# An Antibody Against the Acidic Loop of a Phage Head Closure Protein

A phenylalanine set among aspartates and glutamates was the most distinctive residue of this site. The target was a phage head closure protein from Eubacteriales, possibly a single domain of it, and the binder was an antibody Fv.

Target sequence: MFSEVIELIDIISKVDENGFEINEEIKTEVFANKKSISASEFYESQKLGYKLSVMFEIRVSDFDEHEFILYENKKYKIERTYQKNTEILEIVCSKVV

Starting Fv: VH: EVQLEESGGGLVTPGGSLRLSCAASGYSFNIHGMSWVRQTPEKRLEWVAFIKSRDSIKSYPDTVKGRFTISRDDAKNTLYLQMSSLQSEDTAMYYCTRYFLFSMDYWGRGTTLTVSS VL: QAVVTQESALTTSPGETVTLTCRSSTGAVTTSNYANWVQEKPDHLFTGLIGAYGDRLAGVPVRFSGSLIGGKAALTITGAQTEDEAIYFCALRYNYLYVFGGGTKLTVL

Predicted starting complex, target first:
């Protein structure tokens, strides 16, 4: 059951009125299930040099190469994805300061 | 089994246009991003277009931006590359590739484009 | 414009371990470059080997592994076999754009 809402953040390149490329963030709301971080996952993130903050399950069909999420007005970087089955993707996130 | 089959290549004169197609099977086409990659006669690989699933976000390198358009028809499981203003530098073998979790996991066999007068 | 650099050619023997490298002109290669490794065999047969997180893609033999070493992406073949003779490309992602290296021709004698 998906009891949370998070925003997947996407970036689109546009050309401004002066002809320069700029980046624009597009946010897409998706349903998510917040997951407990296991000791092994926490330990593994420390070895990789990031501090794991939050994990979610989302639908595979909702994911399209996103690098960031917004949850409770805080931005997180998606550090790793793991497909549990054909329908469910786990996203492993660290807080962006 | 995932299979990708490109078609539509051929000989075109400079300034001409051509559309490539890539027929996909063996997976849920509509939830994967797709890309076109070309191999030049010098054996260099060049990424030339990417399209996300569902939200139609597209990206191109500066070398083809404005001349090439990637598109998809999810009902037909088909990826397209519309090419215009073709130049000799566009001569290459063109491959479609599937993306999953930032990985180019499956490649087609390629179709050849030759731009020559 | 980022440039991705690979060895042009390497020679190894069956049973040996060989490492191919992939360097970025912009600095150290990180997990945010989503390094991919692709194998080209004769007849224009391209196969994805290593995905963005260093994992082997489906059907790839366990002798292939991907890593980040010394600021470069690396493909290691532990116990090379004659069928591993191929051209190996890496691709690095920069702001939604992928750039391929020039490819490494691996000869297994």
């Amino acid at each position: 059951m998906f009891s949370e809402v998070i925003e997947l953040i996407d970036i689109i390149s546009k050309v401004d009125e002066n002809g320069f490329e700029i980046n624009e963030e597009i946010k897409t709301e998706v349903f998510a299930n917040k997951k407990s971080i296991s000791a092994s996952e926490f330990y593994e993130s420390q070895k990789l040099g990031y501090k794991l903050s939050v994990m979610f399950e989302i639908r595979v069909s909702d994911f399209d190469e996103h690098e960031f999420i917004l949850y409770e007005n805080k931005k997180y970087k998606i550090e790793r994805t793991y497909q549990k089955n054909t329908e469910i993707l786990e996203i492993v996130c660290s807080k962006v300061v | 089994e995932v299979q990708l089959e490109e078609s539509g290549g051929g000989l075109v004169t400079p300034g001409g246009s051509l559309r490539l197609s890539c027929a996909a099977s063996g997976y849920s086409f509509n939830i994967h991003g797709m890309s076109w990659v070309r191999q030049t006669p010098e054996k260099r690989l060049e990424w030339v277009a990417f399209i996300k699933s569902r939200d139609s976000i597209k990206s191109y390198p500066d070398t083809v931006k404005g001349r090439f358009t990637i598109s998809r028809d999810d009902a037909k499981n088909t990826l397209y590359l519309q090419m215009s203003s073709l130049q000799s530098e566009d001569t290459a073998m063109y491959y479609c590739t599937r993306y999953f979790l930032f990985s180019m996991d499956y490649w087609g066999r390629g179709t050849t484009l030759t731009v020559s007068s | 414009q980022a440039v991705v650099t690979q060895e042009s050619a390497l020679t190894t023997s069956p049973g040996e371990t060989v490492t191919l490298t992939c360097r970025s002109s912009t600095g150290a290669v990180t997990t945010s470059n989503y390094a991919n490794w692709v194998q080209e065999k004769p007849d224009h047969l391209f196969t994805g080997l290593i995905g963005a997180y260093g994992d082997r893609l489906a059907g790839v033999p366990v002798r292939f592994s991907g890593s980040l070493i010394g600021g470069k992406a690396a493909l290691t073949i532990t116990g090379a076999q004659t069928e591993d003779e191929a051209i190996y490309f890496c691709a690095l992602r920069y702001n939604y754009l992928y750039v391929f290296g020039g490819g490494t021709k691996l000869t297994v004698l």

All structures and changes in binding were predicted by computation, and none was confirmed by measurement. Numbering runs sequentially along each chain, and residues called heavy or light belong to the antibody.

Initially, heavy CDR-H3 lay against target Phe63, CDR-H2 met target Asp10 and Asp64, and the light chain reached target Glu67, Lys77 and Arg80. Each variant was built on, and compared with, the best design so far, called the working design.

## CDR-H2 and the surrounding loops

The first variant changed heavy Arg54 to His and heavy Phe102 to Trp. The arginine had grazed target Ser61, while the phenylalanine had rested against target Phe63, Glu65 and Glu67. With these mutations, the complex was predicted to be less stable. No reliable pose emerged, so neither could be singled out, although an indole may have been too bulky here.

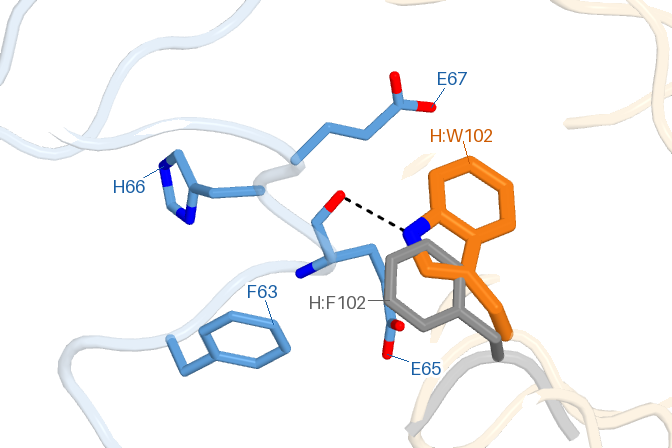
Heavy Phe102 to Trp near target Phe63, Glu65 and Glu67, with the old side chain gray, the new one orange and the target's residues blue. The close-ups each come from a single predicted structure, whose polar contacts are dashed; the text goes by what most predictions agree on, which may be fewer bonds.

Heavy Asp55 to Tyr came with heavy Tyr99 to Phe. The aspartate had no lasting target contact, and Tyr99 had only brushed target Glu65. Predicted affinity improved greatly, and this became the working design. Heavy Tyr55 packed against target Asp10 and Ile26 and hydrogen-bonded to Thr28, while heavy Arg54 and Leu101 gained hydrogen bonds to the acidic loop. Phe99 still only brushed Glu65, so the gain probably came from replacing an acid near an acidic surface with a ring able to cover it.

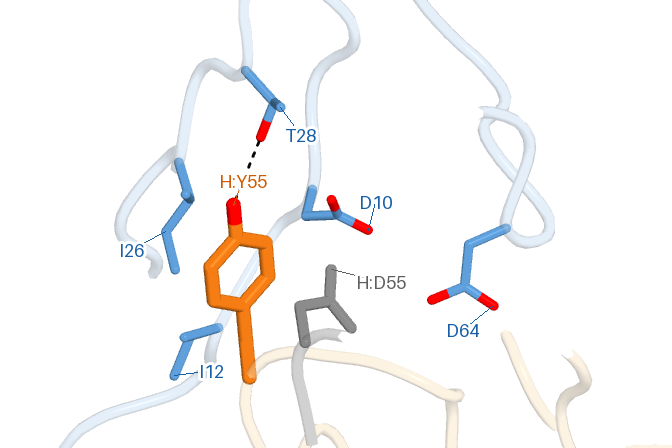
Heavy Asp55 to Tyr beside target Asp10, Ile26 and Thr28.

Next, heavy Tyr55 to Ser was paired with light Asp55 to Gly. The tyrosine had spanned target Asp10, Ile26 and Thr28, and the aspartate had skimmed target Thr81. Modelled affinity moved sharply downward. Serine scarcely reached the target and glycine made no stable contact, suggesting that a hydroxyl without the ring was insufficient.

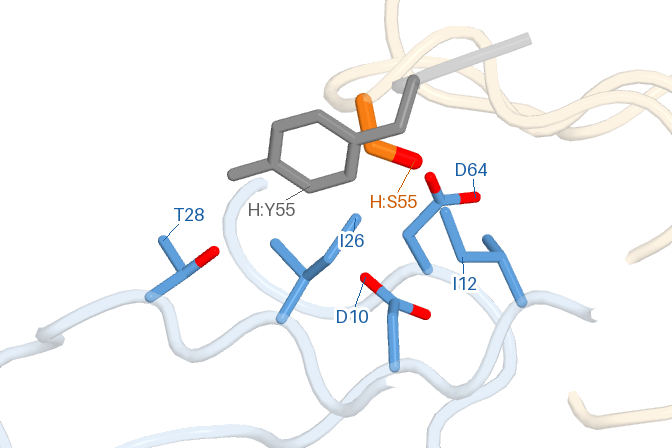
Heavy Tyr55 to Ser near target Asp10, Ile26 and Thr28.

## The Phe63 loop and the Arg80 strand

Heavy Phe100 to Arg and light Tyr53 to Trp altered two aromatic contacts, the former with target Val60 and Gln83, the latter with target Arg80 and Thr81. This variant was expected to bind much less avidly. Its pose was too uncertain to interpret, though placing a charge against valine could have been costly.

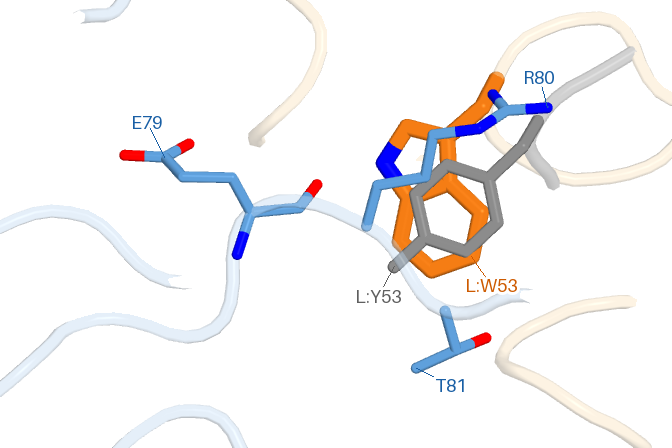
Light Tyr53 to Trp beside target Glu79, Arg80 and Thr81.

Heavy Gly33 to Ser and heavy Ser53 to Tyr both faced target Asp64, which the glycine had grazed and the serine had held through backbone and side-chain hydrogen bonds. The pair weakened predicted affinity. Yet heavy Ser33 bonded to Asp64, and heavy Tyr53 packed on target Phe63 and Asp64 and bonded to the loop's backbone. These added contacts did not explain the loss, though crowding was possible.

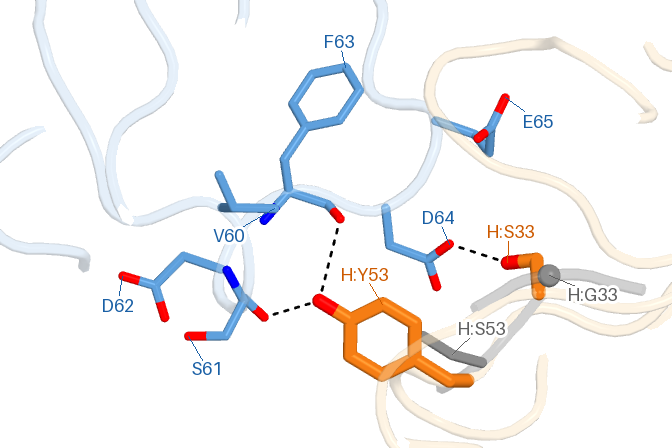
Heavy Ser53 to Tyr and Gly33 to Ser around target Ser61, Phe63 and Asp64.

Heavy Leu101, which lay against target Phe63 and Leu89, was changed to Trp, and light Tyr53, against target Arg80 and Thr81, to Asn. The resulting complex was computed to be less stable. The asparagine kept contact with Arg80. The tryptophan spread along target Ile78 to Thr81 but left Leu89, and heavy Phe100 lost target Val60 and Gln83. The large ring had perhaps displaced its neighbor.

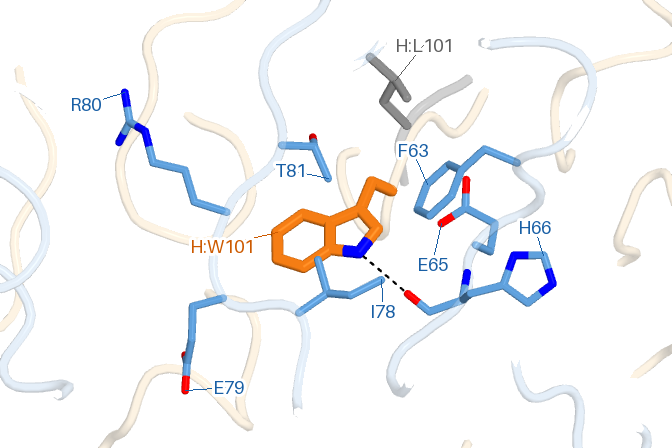
Heavy Leu101 to Trp between target Phe63 and the strand from Ile78 to Thr81.

Light Thr31 to Glu and light Asp55 to Pro replaced residues in marginal contact with target Glu79 and Thr81, respectively. Predicted affinity was greatly diminished. No dependable pose was obtained, leaving repulsion from Glu79 and a proline-distorted loop as conjectures.

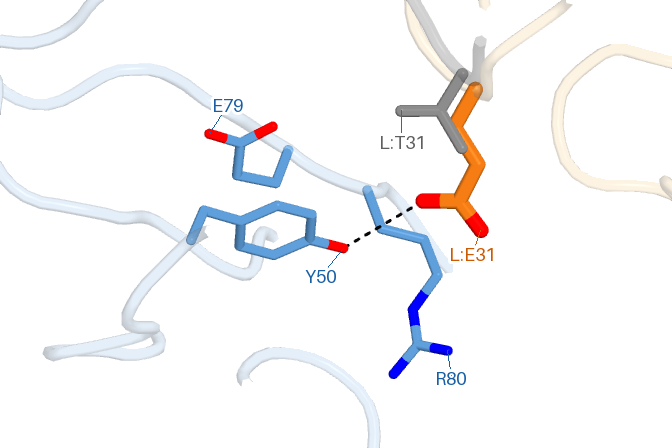
Light Thr31 to Glu near target Tyr50, Glu79 and Arg80.

## Around target Thr28 and Asp64

Heavy Ser53 to Leu and heavy Tyr55 to Lys changed a hydrogen-bond partner of target Asp64 and the ring over target Asp10 and Ile26. Under these mutations, computed affinity moved downward. Leucine kept the backbone bond to Asp64 and packed against it, but lysine found no steady partner. Heavy Arg54 picked up target Thr28, apparently without making up for the ring.

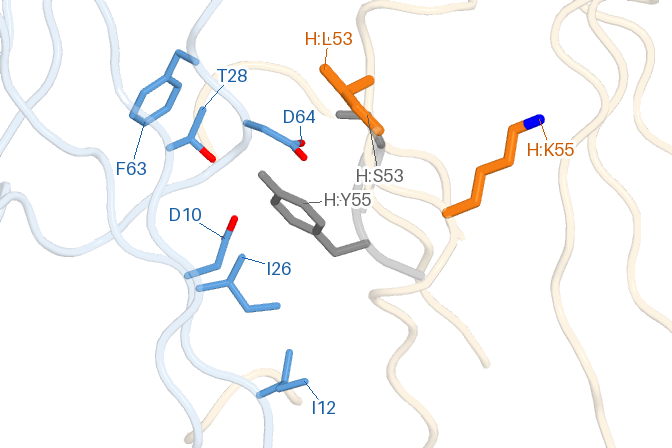
Heavy Ser53 to Leu and Tyr55 to Lys near target Asp10, Ile26, Thr28 and Asp64.

Heavy Tyr55 to Lys, again replacing that ring, was then combined with light Tyr34 to Leu, at a position just touching target Glu67. The variant was predicted to bind less avidly than the working design. Neither new residue held the target, suggesting that positive charge near Asp10 could not substitute for packing.

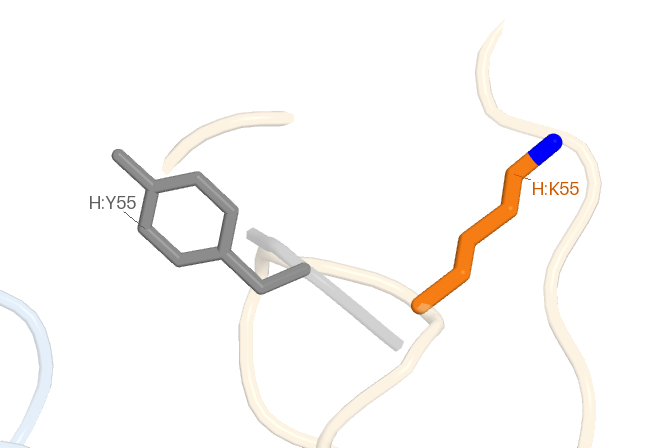
Heavy Tyr55 to Lys, with the old binder laid onto the new pose and no target residue close enough to be drawn.

Heavy Gly33 to Ala accompanied light Tyr96 to Gly. The glycine had grazed target Asp64, and the tyrosine target Ile11 and Glu67. Together they improved predicted affinity, and both entered the working design. Heavy Ala33 lightly touched target Asp64 and Glu65, light Gly96 made no lasting contact, and heavy Phe50 settled against Glu65. A closer fit was plausible, but these small shifts could not apportion the credit.

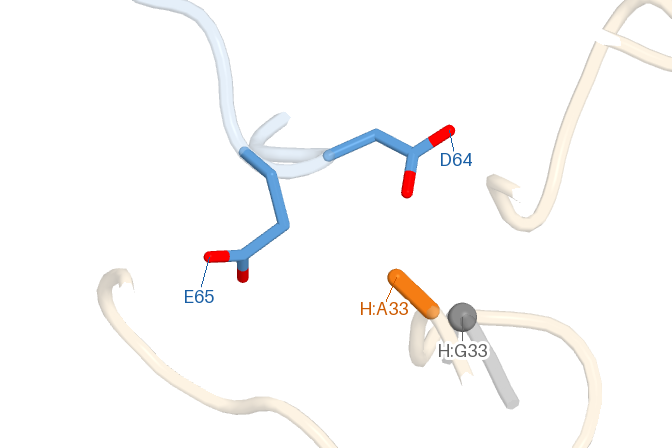
Heavy Gly33 to Ala beside target Asp64 and Glu65.

Heavy Tyr55 to Arg and heavy Phe99 to Leu exchanged the ring at target Asp10, Ile26 and Thr28 and one at the fringe of target Glu65. The modelled complex became less stable. Arginine preserved the Ile26 and Thr28 contacts but no longer packed on Asp10, while leucine remained peripheral. Incomplete mimicry of tyrosine, the loss of Phe99, or both could have been responsible.

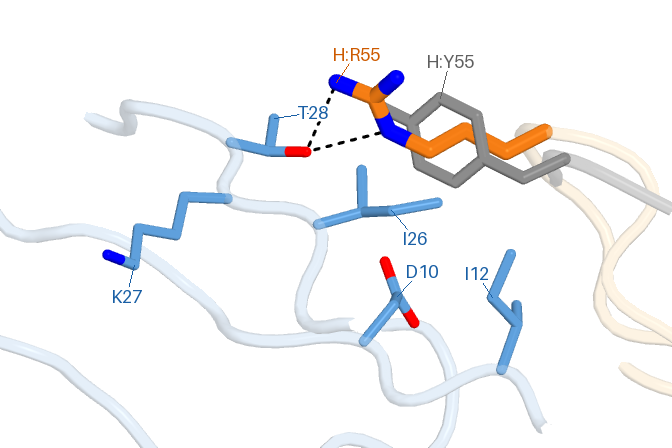
Heavy Tyr55 to Arg near target Asp10, Ile26 and Thr28.

## The light-chain edge and the heavy-chain center

Light Tyr34 to His and light Tyr53 to Ser replaced one ring skimming target Glu67, Lys77 and Ile78 and another lying on target Arg80 and Thr81. Predicted affinity was roughly retained, and the working design stayed unchanged. Histidine remained marginal, but serine hydrogen-bonded to Arg80 and Thr81, and light Thr31 and Ser32 bonded to target Glu79. Polar contacts seemed to offset the lost packing.

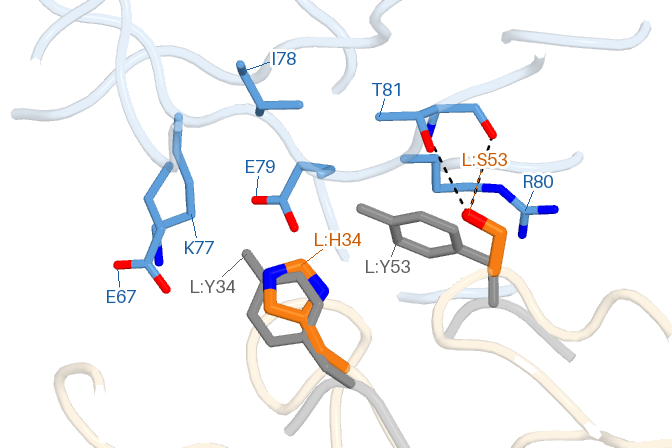
Light Tyr53 to Ser and Tyr34 to His near target Glu67, Glu79, Arg80 and Thr81.

Heavy Ser53 to Ala and light Ser32 to Asp replaced serines hydrogen-bonded to target Asp64 and Lys77, respectively. Computed affinity moved upward, and both were carried forward. Alanine kept only the backbone bond to Asp64, while the aspartate formed a salt bridge with Lys77 despite the like charge of nearby target Glu79. That ion pair was a plausible source of the gain, although it was not tested alone.

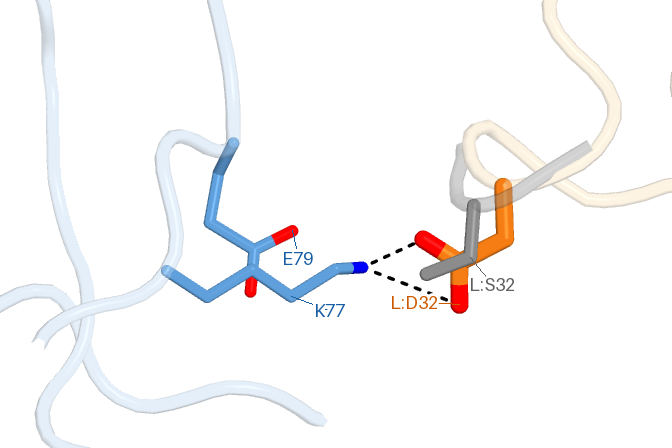
Light Ser32 to Asp beside target Lys77 and Glu79.

Heavy Ser28 to Asp, at a position without steady target contact, was combined with heavy Leu101 to His, against target Phe63 and Leu89. This variant was expected to bind about as well as the working design and was not adopted. Asp28 stayed unengaged. Histidine kept the leucine's contacts and added a hydrogen bond to target Thr81, perhaps balancing heavy Phe100's loss of target Val60.

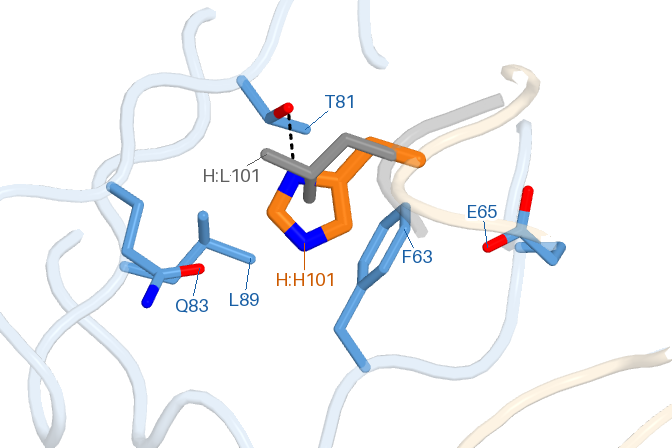
Heavy Leu101 to His among target Phe63, Thr81 and Leu89.

Heavy Leu101 to His, again at target Phe63 and Leu89, was also paired with heavy Tyr55 to Pro, at target Asp10, Ile26 and Thr28. This combination severely weakened predicted affinity. Proline hardly reached the target, and heavy Phe100 lost target Val60 and Gln83. Since histidine had just been tolerated and made similar contacts here, proline was the likelier cause.

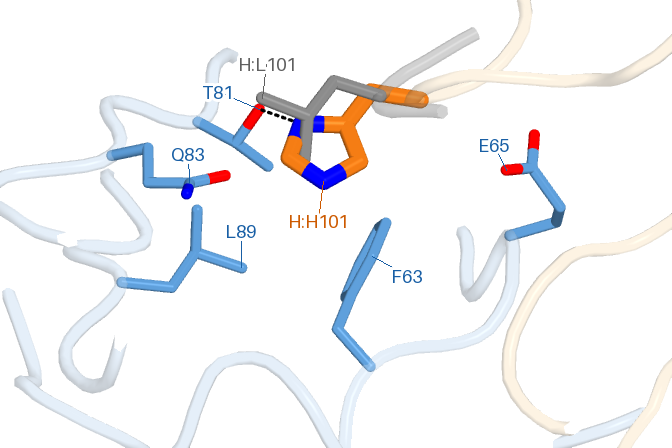
Heavy Leu101 to His near target Phe63, Glu65, Thr81 and Leu89.

Heavy Ala53 to Ser, at the backbone bond to target Asp64, was tried with heavy Phe99 to Leu, at the edge of target Glu65. The complex was predicted to be less stable. Serine regained its side-chain bond to Asp64 and leucine packed on Glu65, so the contacts offered no explanation. Both variants containing Leu99 had fared worse, hinting that the ring supported CDR-H3.

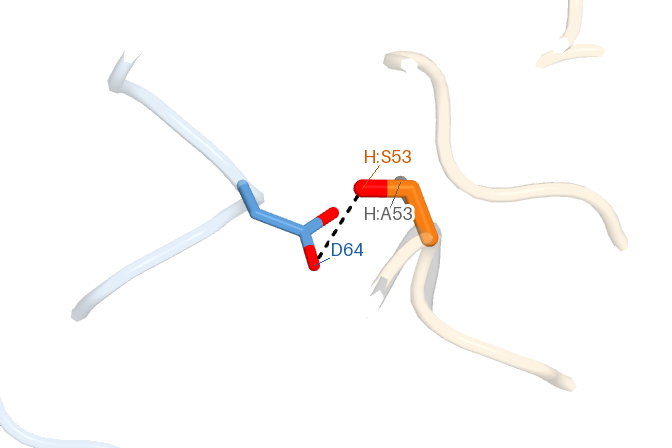
Heavy Ala53 to Ser beside target Asp64.

## What the site asked of a binder

The best design carried heavy Gly33 to Ala, Ser53 to Ala, Asp55 to Tyr and Tyr99 to Phe, with light Ser32 to Asp and Tyr96 to Gly. It had a confidently modelled interface and was predicted to bind far better than the starting Fv.

Final Fv: VH: EVQLEESGGGLVTPGGSLRLSCAASGYSFNIHAMSWVRQTPEKRLEWVAFIKARYSIKSYPDTVKGRFTISRDDAKNTLYLQMSSLQSEDTAMYYCTRFFLFSMDYWGRGTTLTVSS VL: QAVVTQESALTTSPGETVTLTCRSSTGAVTTDNYANWVQEKPDHLFTGLIGAYGDRLAGVPVRFSGSLIGGKAALTITGAQTEDEAIYFCALRYNGLYVFGGGTKLTVL

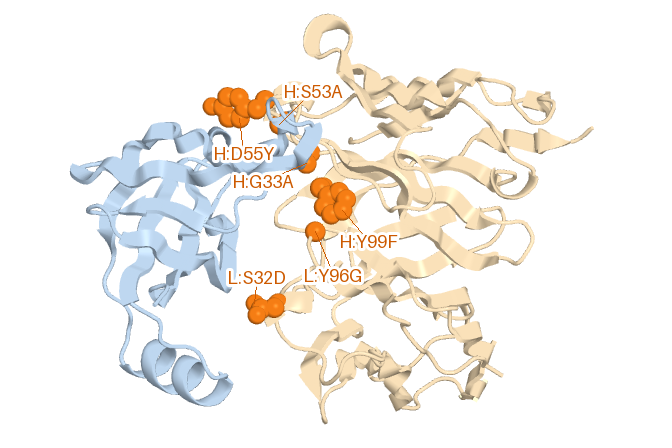
The final complex, with the target pale blue, the binder pale orange and side chains that differ from the start as orange spheres.

The predictions favored tyrosine at heavy 55, covering target Asp10 and Ile26 and bonding to Thr28. They favored a hydrophobic CDR-H3, with heavy Phe100 on target Val60 and Leu101 and Phe102 around target Phe63, although histidine was tolerated at 101. Near target Asp64 and Glu65, the best design had small alanines at heavy 33 and 53 and phenylalanine at heavy 99.

Complementary charges completed the modelled interface: heavy Lys52 with target Asp10, heavy Arg54 with target Asp64, and light Asp32, Asp55 and Arg93 with target Lys77, Arg80 and Glu67, respectively. Light 53 accepted tyrosine or serine.

Because mutations came in pairs, individual warnings remained inferences. The predictions disfavored variants that replaced heavy Tyr55 or light Asp55, enlarged heavy 53, put leucine at heavy 99 or arginine at heavy 100, or introduced tryptophan at heavy 101 or 102.